# Editing an antibody Fv against an archaeal PUA domain

The target is the PUA domain of probable tRNA pseudouridine synthase B from Archaeoglobus fulgidus: LPKIVIKDSAVDAICHGANLSVRGVAYVEKNVKKDSTVAIFTLKNELVAIGRALMDAEDIYRLKKGIAADIQRVMM

The starting antibody, numbered sequentially along each chain, is: VH: EVQLVQSGAEVKKPGSSVKVSCKASGYTFTNYWMHWVRQAPGQGLEWIGEILPGYGNTNYNQKFKDRATLTVDKSTSTAYMELSSLRSEDTAVYYCARAIDRNDEYDAMDIWGQGTLVTVSS VL: DIQMTQSPSSVSASVGDRVTITCKASQGVQNYLAWYQQKPGKSPKLLIYATGNLASGVPSRFSDSGSGTDFTLTISSLQPEDFATYFCQQDLMYPDTFGGGTKVEIK

Modelled complex:
Amino acid sequence: LPKIVIKDSAVDAICHGANLSVRGVAYVEKNVKKDSTVAIFTLKNELVAIGRALMDAEDIYRLKKGIAADIQRVMM
Amino acid sequence: EVQLVQSGAEVKKPGSSVKVSCKASGYTFTNYWMHWVRQAPGQGLEWIGEILPGYGNTNYNQKFKDRATLTVDKSTSTAYMELSSLRSEDTAVYYCARAIDRNDEYDAMDIWGQGTLVTVSS
Amino acid sequence: DIQMTQSPSSVSASVGDRVTITCKASQGVQNYLAWYQQKPGKSPKLLIYATGNLASGVPSRFSDSGSGTDFTLTISSLQPEDFATYFCQQDLMYPDTFGGGTKVEIK
Repeated sequence: LPKIVIKDSAVDAICHGANLSVRGVAYVEKNVKKDSTVAIFTLKNELVAIGRALMDAEDIYRLKKGIAADIQRVMM
Repeated sequence: EVQLVQSGAEVKKPGSSVKVSCKASGYTFTNYWMHWVRQAPGQGLEWIGEILPGYGNTNYNQKFKDRATLTVDKSTSTAYMELSSLRSEDTAVYYCARAIDRNDEYDAMDIWGQGTLVTVSS
Repeated sequence: DIQMTQSPSSVSASVGDRVTITCKASQGVQNYLAWYQQKPGKSPKLLIYATGNLASGVPSRFSDSGSGTDFTLTISSLQPEDFATYFCQQDLMYPDTFGGGTKVEIK
């Protein structure tokens, strides 16, 4: 699956079912496309969740507002 | 009362560095983005970057990415902006400013420091 | 970077007048537009954020409108304390960018 790595500040919120905001993203793989299924990892490369991307990778990189991914299943 | 109090004015030579402090009080320092903005004499406002003190996350204006460093000391509720390789065009008033919203929804700056004049001259 | 273009650069008006200032973004910023007031020698003061949200303690004579690229700030009845420079700011995309300012002078 295409991968999104999140900042430590976002981990607790994602584990409690919050959606992933763009400001919580540390790194996004360039093959992430809107509506694709993505794997969400910590900076320590630990799988946190499976989600649906709501933006292309380019927008996740540029925008400071908005939801990058809808969380479908928490793995932690 | 919510306050941001900045360090005093500085006079610097080209090629040196400056570190401006911004001490916060009256609110939970770790929960709000802190912005740094500068204003050259008679000019508009220019965004330098932001830091979230609780985790140390930073984002920079690409114009400054190689010269600016934003840090915090959580134990003293103080934010710092360091600018290196100073040039005369870096002469400006430097402001710290708190984002209005604890969450990511709004980022307008509702509390501003008093400003720190940095003068770069040979 | 998103350019924010304000007009006019200055305006002279009398106490009680309605003053309108415009701000145009070089690309759409949705409603992520804020307005600030700055008096000489002072820090900026937030007036309105996220289009339509009046900051705490700001008089109701200040309002704004717009979305996308075209925004306005309106002072419905200018008061002597409203003599200042006004800036718009977008915060949708990095880097945050500000308009060049509009100086409001009381006749």

The target site includes Asp8, Ser9, Arg23, Tyr61 and Arg62 in helices, and Lys7, Ser21, Leu63, Lys64 and Lys65 in loops. All structures and outcomes here come from computation, not experiment. Each variant is compared with the working design, the best so far.

## Light-chain Y94Q

Light-chain Tyr94 rests against target Lys64 and shares a backbone hydrogen bond with target Arg62. Would you agree that Y94Q makes a better binder?

No, predicted binding is worse. No reliable pose emerges, but glutamine may lack the broad surface that the ring offers the lysine.

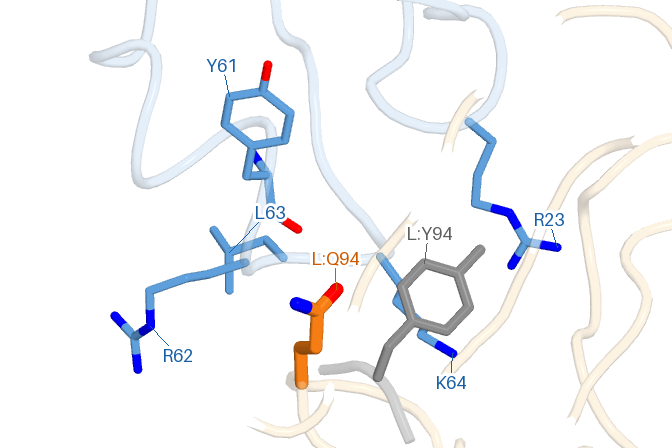
Light-chain Y94Q is shown with the old side chain gray, the new one orange, and target Arg23, Arg62 and Lys64 among the blue residues. Each close-up shows one of several predicted models, with close polar atoms joined by dashes; the text follows the consensus of the predictions, so the two can differ.

## Heavy-chain W33Y; light-chain V29I, L92M, M93Q

Heavy-chain Trp33 lies against target Arg23. Light-chain Leu92 touches target Leu63 and Lys65, light-chain Met93 touches target Arg62 and Leu63, and light-chain Val29 has no lasting contact. How would these edits change engagement?

Predicted engagement is about the same, and the edits are dropped. Heavy-chain Tyr33 and light-chain Gln93 add hydrogen bonds to target Lys7 and Arg62, respectively. Light-chain Met92 trades its packing for a backbone bond to target Lys65, so gains and losses may cancel.

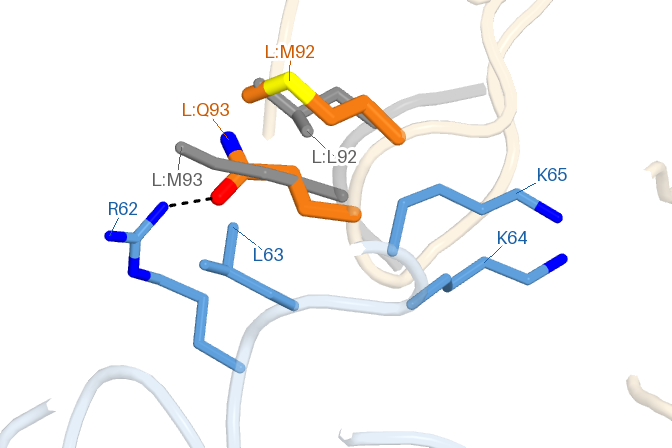
Light-chain L92M and M93Q appear with target Arg62 through Lys65.

## Light-chain M93Q

Only light-chain Met93, beside target Arg62 and Leu63, changes here. True or false: M93Q would favor binding?

False; predicted binding is essentially unaffected, and methionine stays. Glutamine touches only target Leu63, suggesting that the lost arginine contact matters little here.

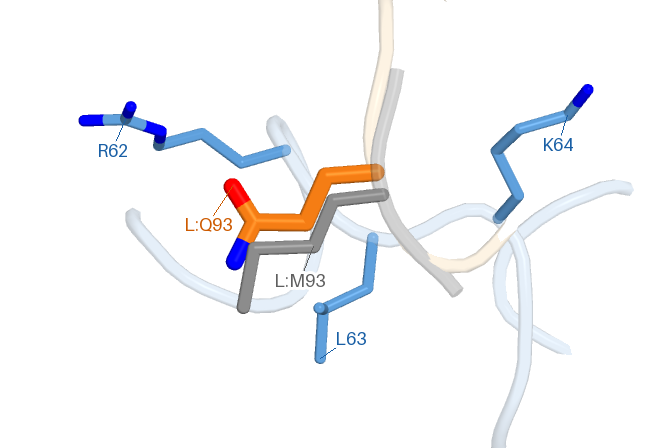
Light-chain M93Q appears with target Arg62, Leu63 and Lys64.

## Heavy-chain N57D

Heavy-chain Asn57, in CDR-H2, touches target Lys7 and hydrogen-bonds to target Ser9. Is the N57D variant a better binder?

Yes, it is predicted to bind better and becomes the working design. Aspartate keeps both contacts. With nearly the same shape, it probably gains by placing a negative charge near the lysine, although no salt bridge appears.

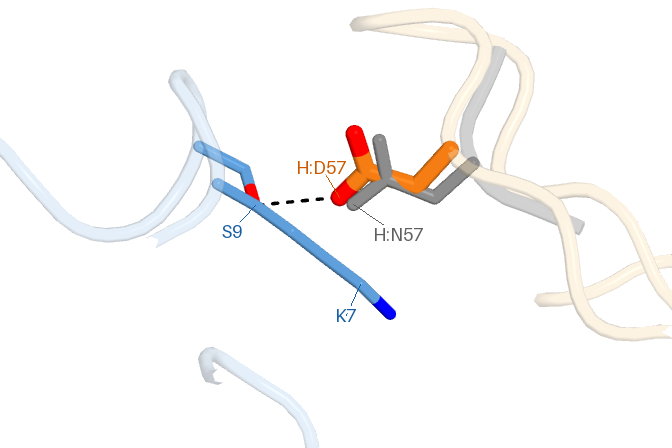
Heavy-chain N57D appears with target Lys7 and Ser9.

## Light-chain M93Q with heavy-chain Asp57 in place

Light-chain Met93 now touches only target Leu63. How would M93Q change engagement in this setting?

It weakens predicted engagement and is dropped. Glutamine keeps the leucine contact, but light-chain Leu92 loses its packing against target Lys65, which light-chain Asp91 now touches. The effect of this edit seems to depend on its surroundings.

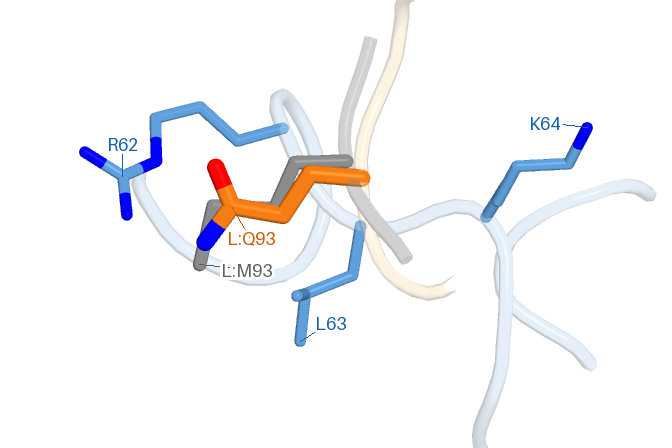
Light-chain M93Q is drawn beside target Arg62, Leu63 and Lys64.

## Heavy-chain T58K, D107E; light-chain M93E

Heavy-chain Thr58 grazes target Lys7, heavy-chain Asp107 forms salt bridges with target Arg23 and Lys64, and light-chain Met93 touches target Leu63. True or false: these edits would favor binding?

False; they are predicted to disfavor it. Light-chain Glu93 gains a salt bridge to target Arg62, but heavy-chain Glu107 bridges only to target Arg23. The longer acid may fit poorly between two partners, though no edit is isolated.

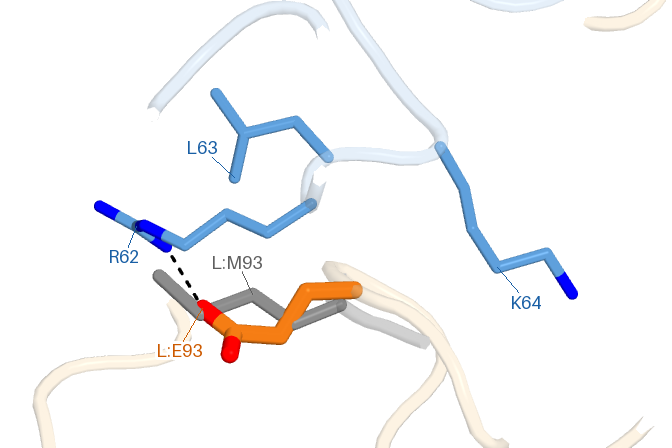
Light-chain M93E appears with target Arg62, Leu63 and Lys64.

## Heavy-chain D101T

Heavy-chain Asp101, in CDR-H3, makes no persistent target contact. Would you agree that D101T makes a better binder?

No, predicted binding is about equal, so aspartate stays. Threonine is also out of contact, which may explain the tie, even though heavy-chain Gln62 and Asp104 gain hydrogen bonds to target Tyr61 and Ser21.

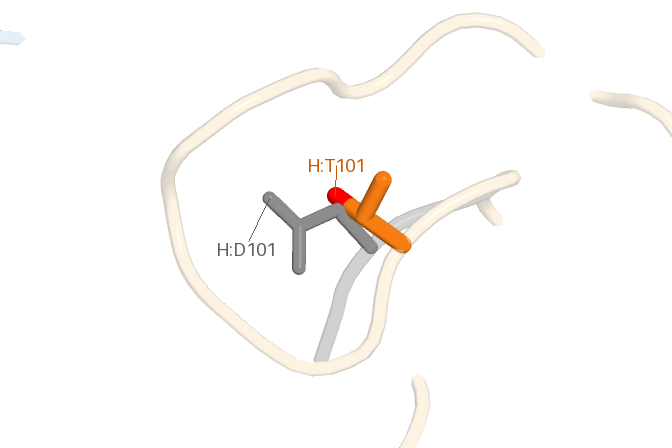
Heavy-chain D101T is shown with no target residue close enough to draw.

## Heavy-chain E50I, D57Y; light-chain D91E, Y94F

Heavy-chain Glu50 forms salt bridges with target Arg23 and Lys64, and heavy-chain Asp57 meets target Lys7 and Ser9. Light-chain Asp91 grazes target Lys64 and Lys65, while light-chain Tyr94 now also hydrogen-bonds to target Arg23. How would these edits change engagement?

They greatly weaken predicted engagement, leaving no dependable pose. Removing two acids and the tyrosine hydroxyl plausibly deprives the basic site of partners, but the blame cannot be divided.

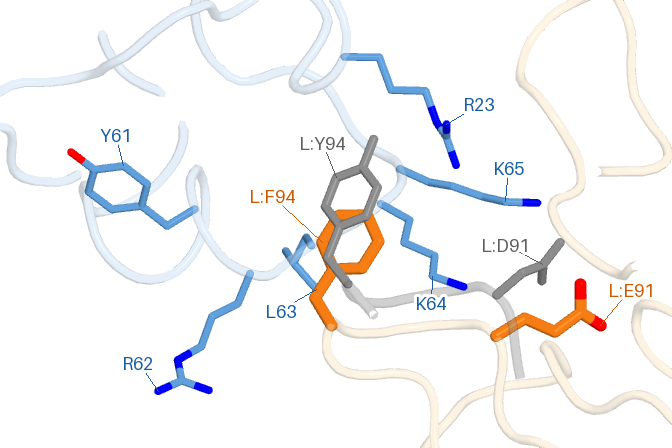
Light-chain Y94F and D91E appear with target Arg23 and Tyr61 through Lys65.

## Heavy-chain E50Q, T58E; light-chain Y94W

Heavy-chain Glu50 and light-chain Tyr94 both engage target Arg23 and Lys64, while heavy-chain Thr58 brushes target Lys7. True or false: these edits would favor binding?

False; predicted binding falls. Neutral heavy-chain Gln50 loses both salt bridges. Light-chain Trp94 bonds to the backbone of target Leu63 but no longer to target Arg23, which also loses contact with heavy-chain Trp33. Poorer support for that arginine may outweigh new hydrogen bonds elsewhere.

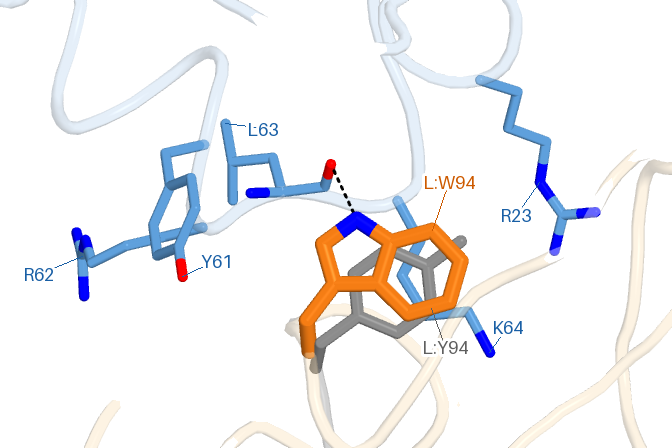
Light-chain Y94W appears with target Arg23 and Tyr61 through Lys64.

## Light-chain D91Y

Light-chain Asp91, in CDR-L3, only skims target Lys64 and Lys65. Is the D91Y variant a better binder?

No, it is predicted to be about equal and is set aside. Tyrosine lies against target Lys65, which gains a salt bridge from heavy-chain Asp104, perhaps compensating for the removed acid.

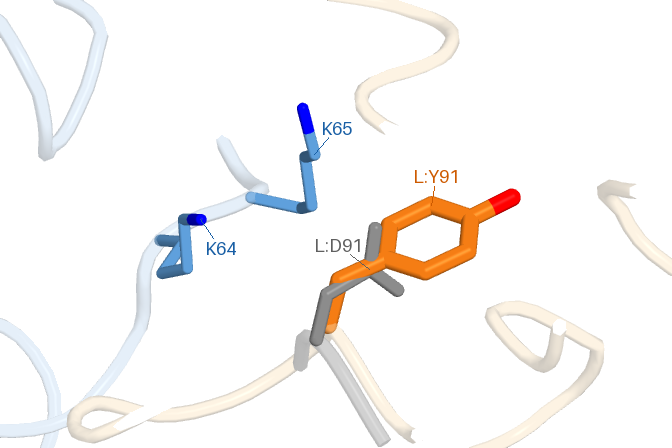
Light-chain D91Y appears with target Lys64 and Lys65.

## Heavy-chain N31D, I100D, R102S; light-chain M93Q

Heavy-chain Asn31, Ile100 and Arg102 have no stable target contacts, and light-chain Met93 touches target Leu63. How would these edits change engagement?

They slightly strengthen predicted engagement, and all four enter the working design. Light-chain Gln93 adds packing and a hydrogen bond to target Arg62, while heavy-chain Asp104 loses its salt bridge to target Arg23. The heavy-chain edits remain out of contact but make the antibody more negative, which may suit this basic site. No single edit can take the credit.

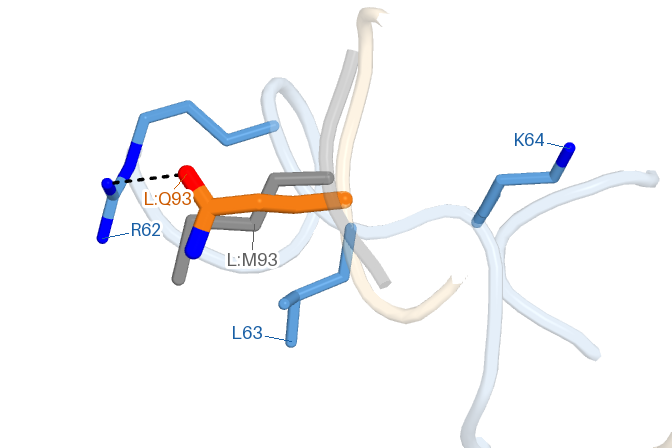
Light-chain M93Q is shown near target Arg62, Leu63 and Lys64.

## Heavy-chain W33Y, D57N, Y106N; light-chain Q93M

On the heavy chain, Trp33 touches target Arg23, Asp57 meets target Lys7 and Ser9, and Tyr106 grazes target Lys65. Light-chain Gln93 hydrogen-bonds to target Arg62. True or false: these edits would favor binding?

False; predicted binding hardly moves, and the working design stands. The hydrogen bonds to target Ser9 and Arg62 vanish, as does the bridge from heavy-chain Glu50 to target Lys64. Heavy-chain Asp104 gains contact with target Lys65, but the contacts do not readily explain the tie.

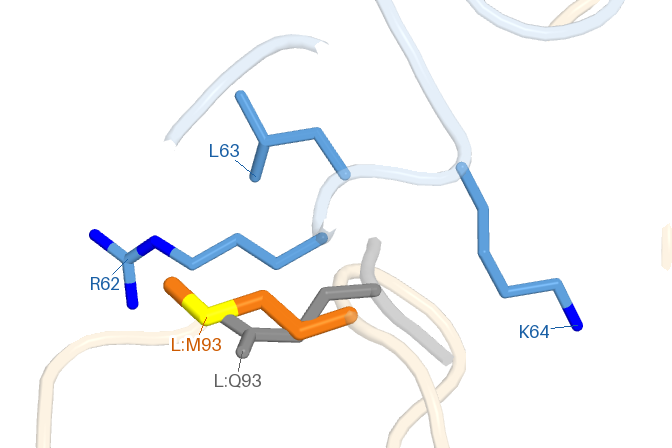
Light-chain Q93M appears with target Arg62, Leu63 and Lys64.

## Heavy-chain D101G, N103S, D110G

In CDR-H3, heavy-chain Asp101 now brushes target Arg23, while heavy-chain Asn103 and Asp110 lack lasting contacts. Would you agree that this variant is a better binder?

Yes, predicted binding improves, and it becomes the working design. None of the new residues holds the target, but heavy-chain Asp104 regains its salt bridge to target Arg23. Smaller residues, including flexible glycines, may let the loop position that acid better.

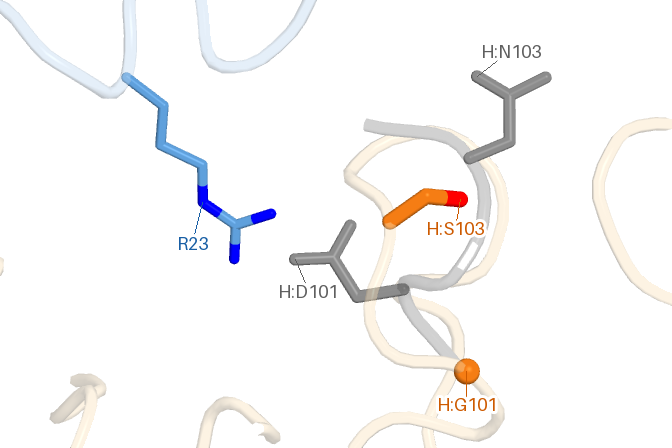
Heavy-chain D101G and N103S appear with target Arg23.

## Heavy-chain D31N, W33Y, G54E, S102Y

Heavy-chain Trp33 rests on target Arg23, while heavy-chain Asp31, Gly54 and Ser102 make no regular contact. How would these edits change engagement?

They weaken predicted engagement. Heavy-chain Tyr33 still touches target Arg23, but that arginine loses its bridge to heavy-chain Asp104, and light-chain Gln93 loses its hydrogen bond to target Arg62. The harm may be indirect, through shifted loops.

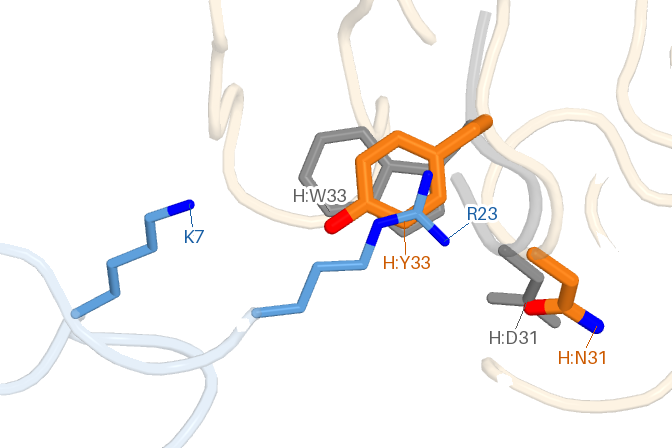
Heavy-chain W33Y and D31N appear with target Lys7 and Arg23.

## Heavy-chain W33Y, D57N; light-chain L92F, Q93S

Heavy-chain Trp33 touches target Arg23, and light-chain Leu92 touches target Leu63 and Lys65. Heavy-chain Asp57 and light-chain Gln93 hydrogen-bond to target Ser9 and Arg62, respectively. True or false: these edits would favor binding?

False; they are predicted to disfavor it. Packing persists and heavy-chain Tyr33 bonds to target Lys7, but both earlier hydrogen bonds disappear, along with the bridge from heavy-chain Asp104 to target Arg23. These polar losses may together explain the decline.

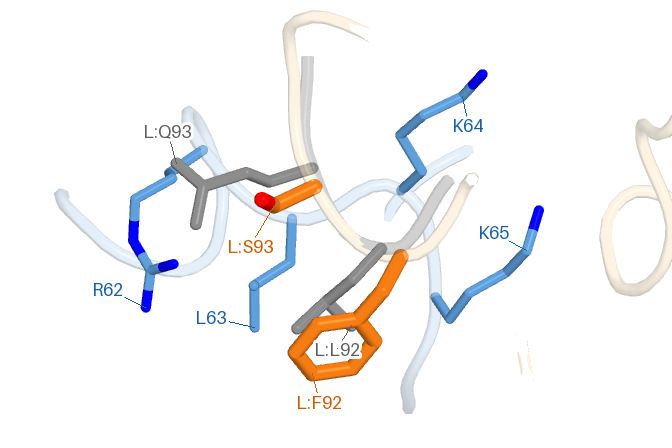
Light-chain L92F and Q93S appear with target Arg62 through Lys65.

## What this target wants

The best design carries heavy-chain N31D, N57D, I100D, D101G, R102S, N103S and D110G with light-chain M93Q. It is predicted to bind far better than the start, with moderate confidence in the modelled interface.

Its sequence is: VH: EVQLVQSGAEVKKPGSSVKVSCKASGYTFTDYWMHWVRQAPGQGLEWIGEILPGYGDTNYNQKFKDRATLTVDKSTSTAYMELSSLRSEDTAVYYCARADGSSDEYDAMGIWGQGTLVTVSS VL: DIQMTQSPSSVSASVGDRVTITCKASQGVQNYLAWYQQKPGKSPKLLIYATGNLASGVPSRFSDSGSGTDFTLTISSLQPEDFATYFCQQDLQYPDTFGGGTKVEIK

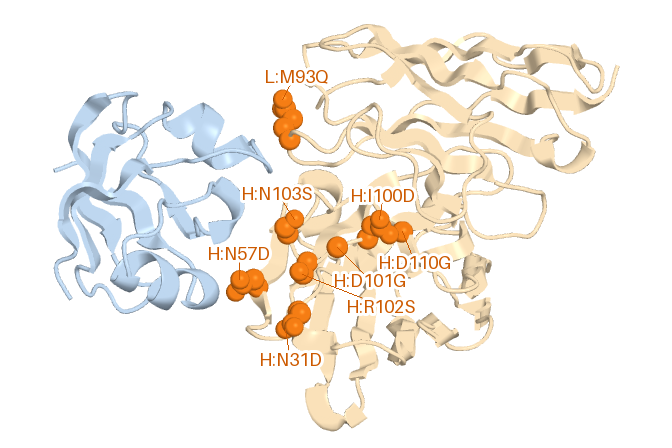
The whole complex shows the target in pale blue, the antibody in pale orange, and side chains changed from the start as orange spheres.

The predictions favor well-placed acids around target Arg23 and Lys64. Heavy-chain Glu50 and Asp107 bridge to both, heavy-chain Asp104 to the arginine, and light-chain Asp96 to the lysine. They also favor heavy-chain Asp57 beside target Lys7 and Ser9, the only improvement traced to a single edit.

Aromatic and nonpolar side chains supply the packing: heavy-chain Trp33 on target Arg23, heavy-chain Tyr55 on target Asp8 and Ser9, and light-chain Tyr32, Leu92 and Tyr94 along target Leu63 through Lys65, the last two adding backbone hydrogen bonds. Light-chain position 91 accepts aspartate or tyrosine, while the value of glutamine at light-chain 93 depends on context. Small CDR-H3 residues are favored as a group, even at the cost of two acids, so placement appears to matter more than total charge.

The predictions argue against glutamine at light-chain 94, and against combinations that neutralize heavy-chain Glu50 or lengthen heavy-chain Asp107.